The starting design was a 67-residue helical minibinder modelled against a cytidine deaminase from Agaricomycetes.

Target: MTLSSAERNSLIRAAFEAKDKTYSPYSHFPVGAALLALDGAIIQGCSVDNASYADTICAERVAIVKAVSDGITNFRGLAVTSNLFSAISPCGLCRQVLHEFCGPDMPILLVPGDYPSSDVKETTLGRLFPS

Starting binder: GNEDRKENLKIIRELYEEAKKLVKEGKKDSKEFKILVKRAFLIAKYAGGEKTVKKLEKEIEELLRNH

Computed backbone of the complex, before any changes:
Amino acid sequence: MTLSSAERNSLIRAAFEAKDKTYSPYSHFPVGAALLALDGAIIQGCSVDNASYADTICAERVAIVKAVSDGITNFRGLAVTSNLFSAISPCGLCRQVLHEFCGPDMPILLVPGDYPSSDVKETTLGRLFPS
Amino acid sequence: GNEDRKENLKIIRELYEEAKKLVKEGKKDSKEFKILVKRAFLIAKYAGGEKTVKKLEKEIEELLRNH
Repeated sequence: MTLSSAERNSLIRAAFEAKDKTYSPYSHFPVGAALLALDGAIIQGCSVDNASYADTICAERVAIVKAVSDGITNFRGLAVTSNLFSAISPCGLCRQVLHEFCGPDMPILLVPGDYPSSDVKETTLGRLFPS
Repeated sequence: GNEDRKENLKIIRELYEEAKKLVKEGKKDSKEFKILVKRAFLIAKYAGGEKTVKKLEKEIEELLRNH
């Protein structure tokens, strides 16, 4: 399963847009994510801080919950970005949530915050989080 | 990959050192200290993994106990 150039660009743009909408008053560390559904819909998720770091809701989890609430349960791409110039991965606590709805070969775009100055890193769910 | 992980771990260490400096200045209850600590924990969740989060928890605990 591969992403076209247009799909990659749309996911990256959507992830950055989501990052601008975060609730990050406690960490000042906004994270944005975007999912690509099988039908081509893009679902954004932004990170939601909590006073307790343990109760922070990761951007990719917001995107999945929003999509599933709308009846969308099959995805073929994910992008994640933050303000860091070094790329981050989806958080490890979302491993089982991602595996519930996403195949191991699904591409994941890890987007540095200074993109395009730094290149996007492409991997798969299975490479990041082996079963 | 590996270079991103190394850089993110370095960022966590830098945030911890800034937080430690604030504690030594008597500012452990400051908004600045709380932000640094929460940011470090969130970066650890996304980049460092469980071991890194647990190490940071112990370090912050000890820092606050000693000041």

Its second helix lay across a largely loop-built surface that included the target's Y26, F29, Y53 and C91. The N-terminal loop and first helix met target L84, S86, A87 and K121, while the third helix also reached target Y53. Every structure and binding outcome described here was computed, not measured.

## Round 1: K38I and R39Y

Together, K38I and R39Y made predicted binding much weaker. In the second helix, K38 had rested against target Y26 and hydrogen-bonded to the A51 backbone, while R39 had bonded to the target's S27 backbone and touched F29. The variant had no reliable pose, and neither substitution could be blamed individually.

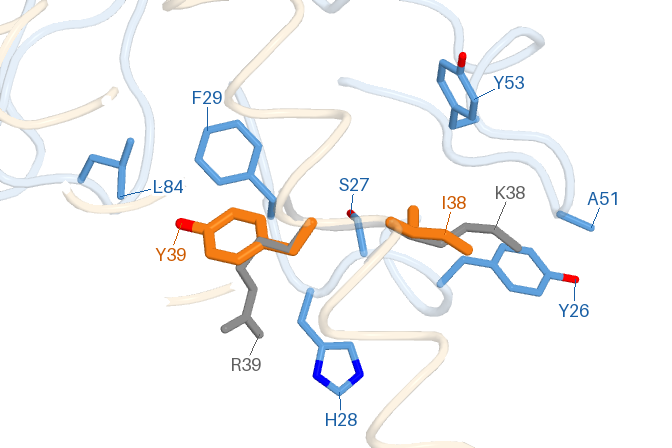
K38I and R39Y overlaid on the earlier pose near target Y26, S27, F29 and A51, with old side chains gray, new ones orange and target residues blue. These views use one predicted model apiece and draw its polar contacts as dashes; the text goes by what most predictions agree on, which may be fewer bonds.

## Round 2: K38H

With K38H, predicted binding was stronger. Histidine kept the contact with target Y26, added S27, A51 and Y53, and hydrogen-bonded to the backbone of N50 instead of A51. A flat, polar ring probably suited this mix of tyrosines and exposed backbone. H38 entered the baseline.

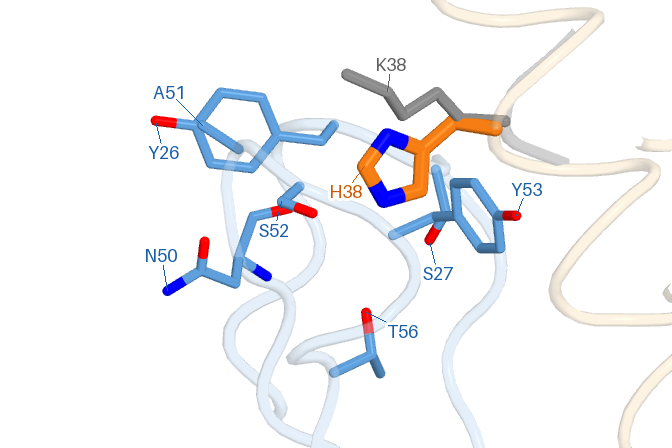
K38H among target Y26, S27, N50, A51 and Y53.

## Round 3: H38V

H38V weakened predicted binding sharply. No dependable pose remained to replace histidine's contacts with the target's tyrosines and backbone. Like the earlier isoleucine, valine is β-branched and has no side-chain hydrogen-bond donor, suggesting that this position needed reach and polarity.

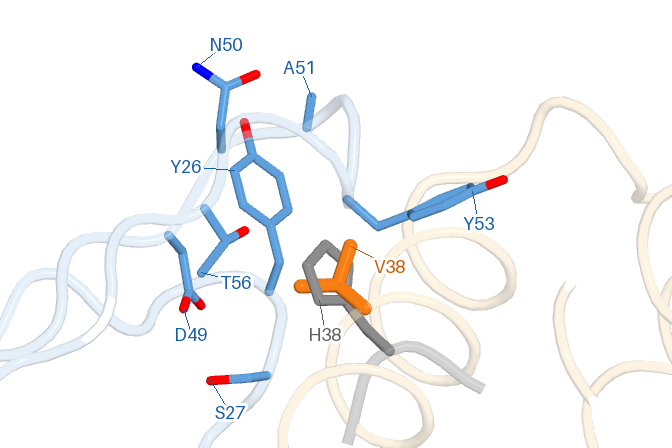
H38V beside target Y26, S27, N50, A51 and Y53.

## Round 4: F41L and E50R

Predicted binding strengthened with F41L and E50R, and both were kept. Position 41 in the second helix still touched target Y53, and position 50 in the third still touched target L93. Binder L42 traded target F29 for S27, and binder K45 lost a hydrogen bond to the target's T56 backbone. These shifts did not explain the gain or show which substitution supplied it.

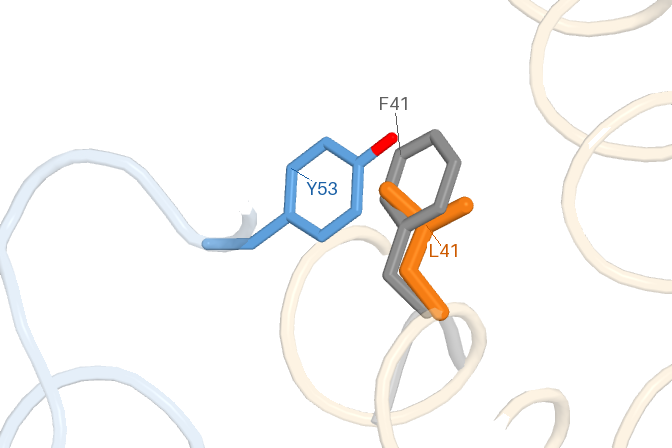
F41L next to target Y53.

## Round 5: D4S

D4S gave weaker predicted binding. In the N-terminal loop, aspartate had touched target S86 and A87, bonded to the A87 backbone and formed a salt bridge with K121. Serine managed only a hydrogen bond to that lysine, so both charge and reach probably mattered.

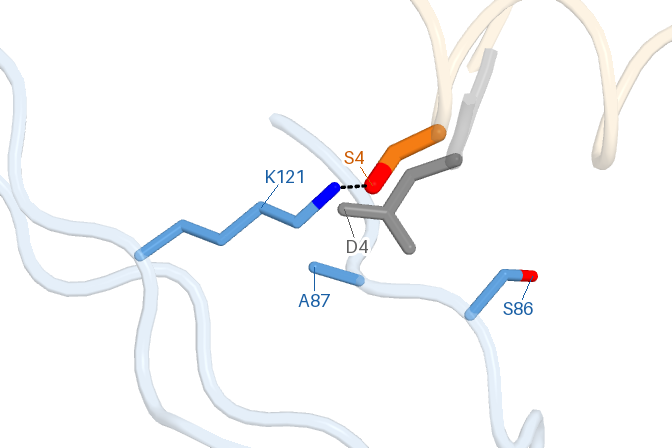
D4S with target S86, A87 and K121.

## Round 6: I35Y and L42N

The pair I35Y and L42N left predicted binding far weaker, with no convincing pose. In the second helix, I35 had leaned on target H28, and L42 on target S27 and T56. Tyrosine's bulk or asparagine's smaller nonpolar surface could have been responsible.

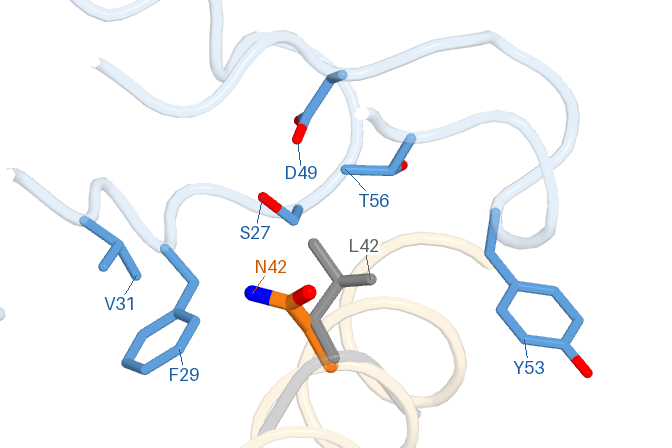
L42N placed on the earlier pose near target S27, F29, D49 and T56.

## Round 7: N8T and L41T

Predicted binding fell steeply with N8T and L41T. In the first helix, N8 had hydrogen-bonded to target S86 and the A87 backbone, whereas threonine only grazed L84 and S86. Binder D4 also lost its bond to target A87, while T41 still met target Y53. The loosened polar network is a plausible cause, although L41T may have contributed.

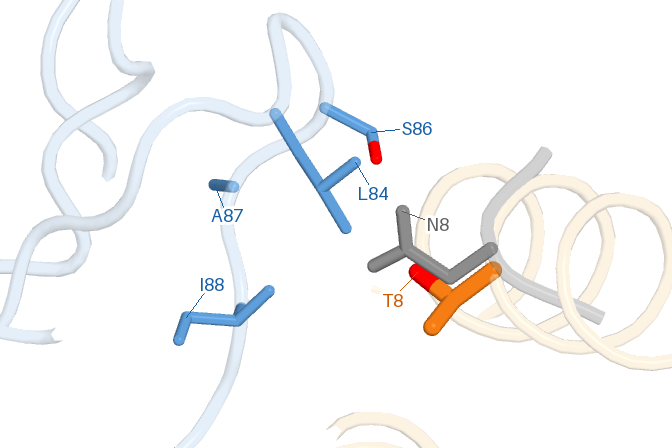
N8T near target L84, S86 and A87.

## Round 8: L42V

For L42V, predicted binding was weaker. Leucine had reached target S27 and T56, but valine retained only S27, and neighbouring binder I43 lost target L84. Binder R39 and K45 gained contacts, yet these apparently did not compensate for the shorter side chain.

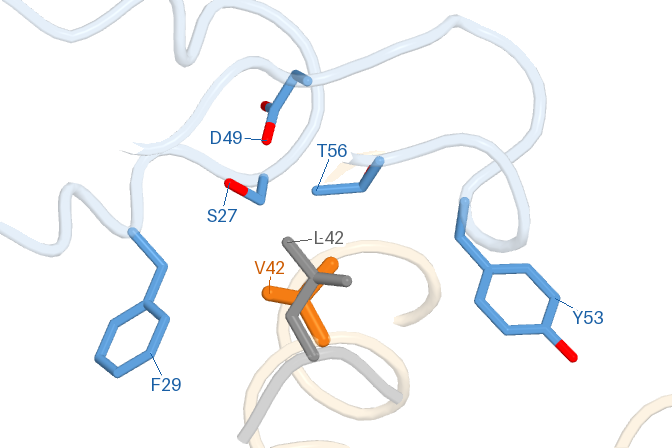
L42V with target S27, F29, D49 and T56.

## Round 9: Y46E

Y46E produced much weaker predicted binding and no trustworthy pose. This second-helix tyrosine had nestled among target F29, V31, C58, I88, P90 and C91. Putting a carboxylate in that largely nonpolar pocket likely sacrificed packing and added the cost of burying a charge.

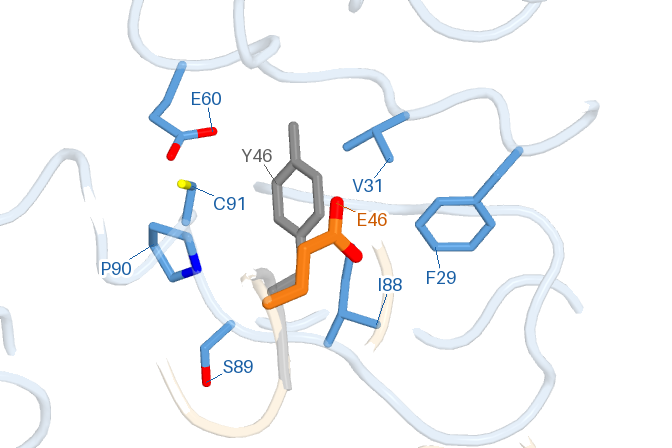
Y46E superimposed on the earlier pose among target F29, V31, I88, P90 and C91.

## Round 10: E3P

E3P made predicted binding stronger. Glutamate had no persistent target contact, whereas proline settled against target K121, and binder N2 gained hydrogen bonds to target S89 and the A87 backbone. Proline's restricted backbone may have held the N-terminal loop in a useful shape. P3 was carried forward.

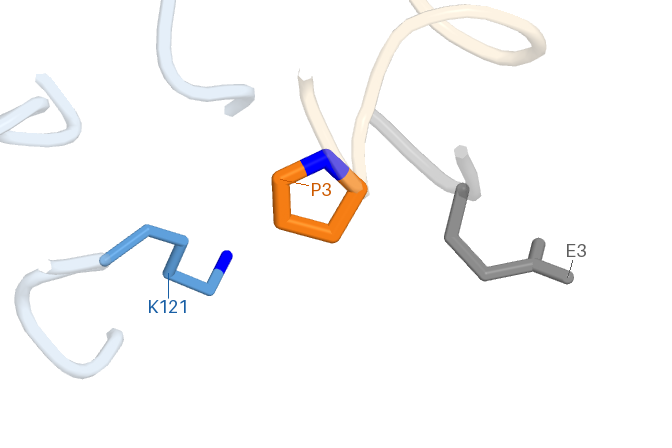
E3P beside target K121, with the old binder laid onto the new pose.

## Round 11: P3I

After P3I, predicted binding was far weaker. Isoleucine touched more of the target, adding L110 and T123 to K121, but binder N2 lost its bond to the target's A87 backbone. This supported the idea that loop shape mattered more here than extra nonpolar contact.

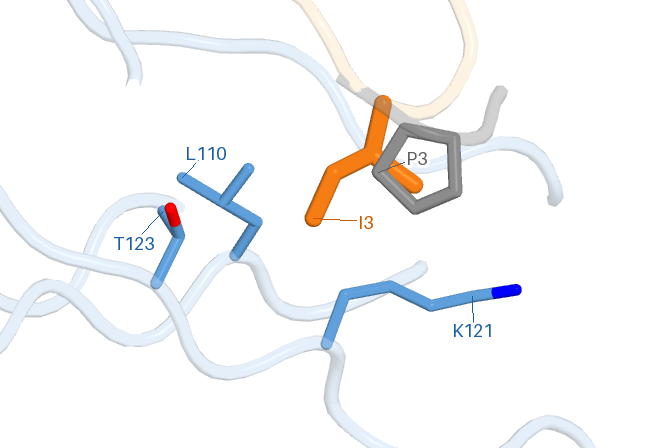
P3I against target L110, K121 and T123.

## Round 12: E7A

E7A left predicted binding essentially unchanged. The first-helix glutamate had rested on target S86, which alanine scarcely reached, and binder R50 lost contact with target L93. Neither contact seemed essential, and the baseline retained E7.

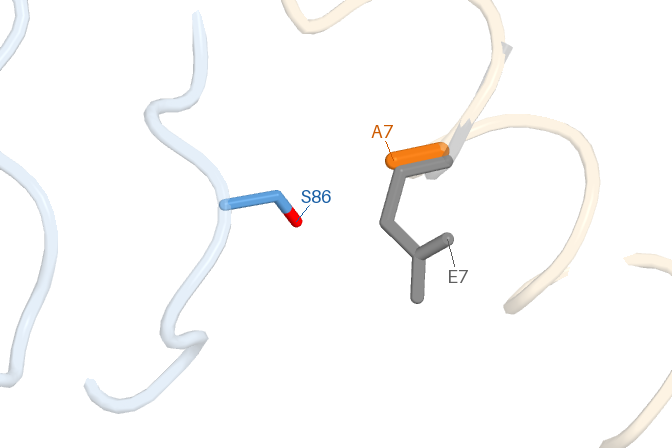
E7A near target S86.

## Round 13: I11V and Y46L

Combining I11V with Y46L greatly weakened predicted binding, and no reliable pose emerged. I11 in the first helix had touched target L84, while Y46 had filled its pocket and made a backbone-to-backbone bond with target S89. Leucine may have been too small for the pocket despite being nonpolar, though the shortening at position 11 could also have hurt.

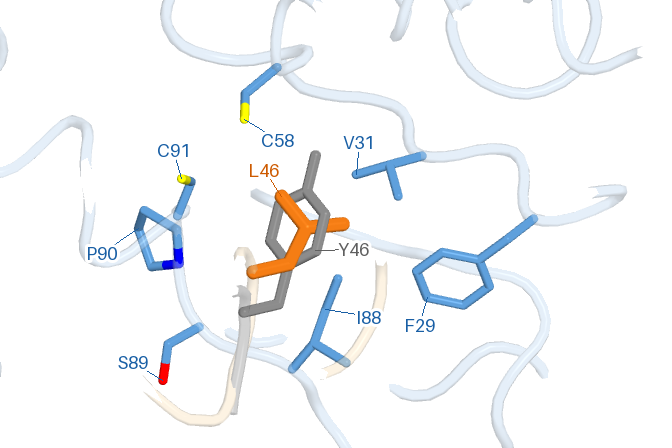
Y46L overlaid on the earlier pose among target F29, V31, C58, I88, P90 and C91.

## Round 14: E57P

Predicted binding was weaker with E57P. Glutamate had touched and hydrogen-bonded to target Y53, which proline only brushed. Binder H38 also lost its bond to target N50, and binder R50 its contact with target L93. Besides removing a hydrogen-bond acceptor, proline may have distorted the third helix.

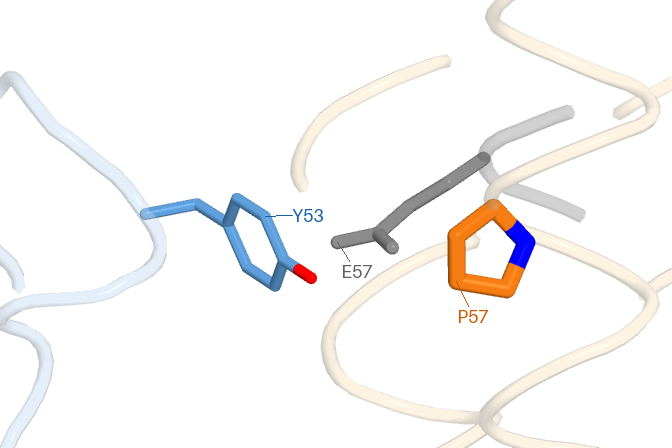
E57P beside target Y53.

## Round 15: L42K and V53I

L42K with V53I yielded stronger predicted binding, and both joined the baseline. Lysine kept leucine's contacts with target S27 and T56 and exchanged Y53 for F29. It also formed a salt bridge with target D49 and hydrogen bonds to S47 and the F29 backbone. In the third helix, binder position 53 switched from target Y53 to L93.

There were losses too, including binder H38's bond to target N50 and binder Y46's contact with target F29. Lysine's long chain and charged tip offer an attractive explanation for the gain, but it was never tested without V53I.

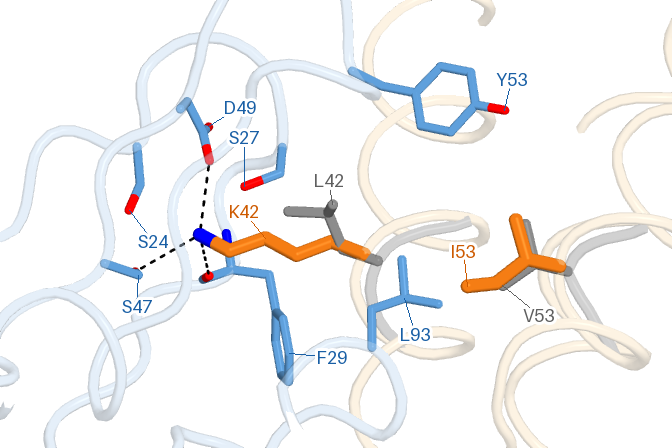
L42K and V53I with target S27, F29, S47, D49, Y53 and L93.

## Round 16: R39K

R39K made little difference to predicted binding. Lysine still lay against target S27 and F29 but lacked arginine's bond to the S27 backbone. Binder K45 meanwhile gained a bond to the target's Y53 backbone and contact with L93, perhaps offsetting that loss. R39 stayed in the baseline.

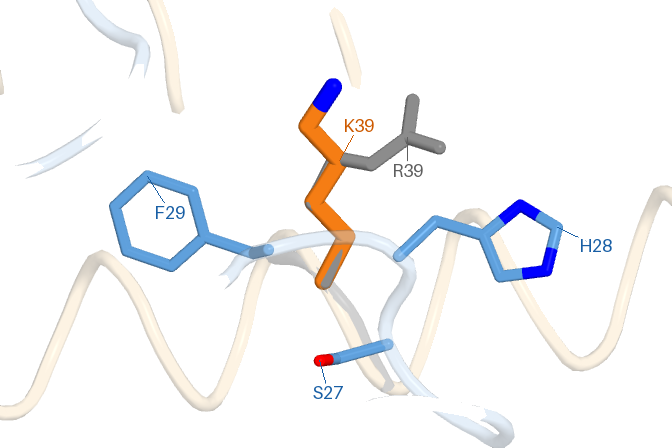
R39K alongside target S27, H28 and F29.

## Round 17: N2S and E57W

With N2S and E57W, predicted binding weakened. Serine kept asparagine's bond to target S89 but lost the A87 backbone bond and the L110 contact. Tryptophan touched target Y53 without glutamate's hydrogen bond. Either loss might have outweighed the new packing by binder P3 and I53.

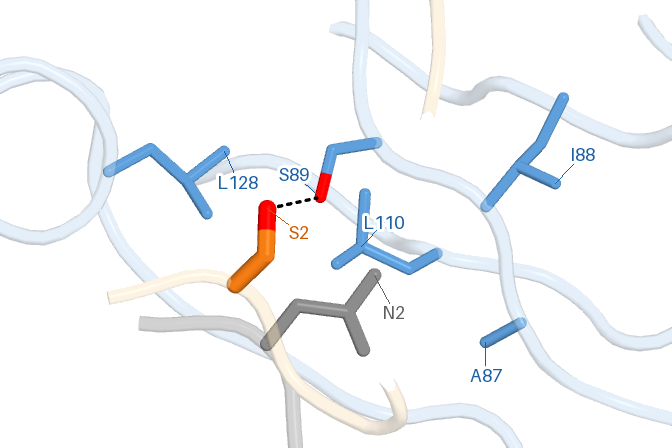
N2S near target A87, S89 and L110.

## What this target wants from a binder

The best design came from round 15 and carried E3P, K38H, F41L, L42K, E50R and V53I. Its predicted binding was much stronger than the starting design's, with a confidently modelled interface.

Final binder: GNPDRKENLKIIRELYEEAKKLVKEGKKDSKEFKILVHRALKIAKYAGGRKTIKKLEKEIEELLRNH

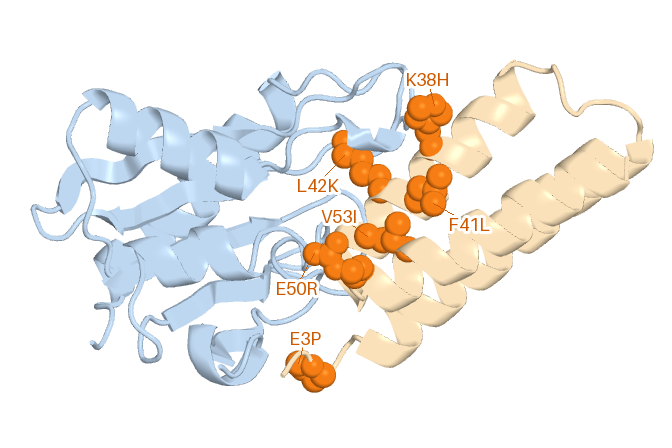
The final complex, with the target pale blue, the binder pale orange and side chains changed from the start as orange spheres.

Along the second helix, the predictions favored tyrosine at 46 in the nonpolar pocket and histidine at 38 between the target's tyrosines and backbone. Position 42 appeared to need length, with lysine reaching target D49 in the best design. Arginine and lysine served equally at 39. L41, R50 and I53 were favored only as parts of paired substitutions.

At the N-terminus, the predictions favored proline at 3 and aspartate at 4, facing target K121. They also pointed toward keeping N2 and N8 to bond with the target's S86–S89 loop, and E57 to bond with target Y53, although the asparagines were only changed in pairs. Position 7 tolerated alanine.

The models argued against valine at 38 or 42, glutamate at 46, serine at 4 and proline within the third helix at 57. They also disfavored isoleucine at 3, where extra packing came with a lost hydrogen bond next door.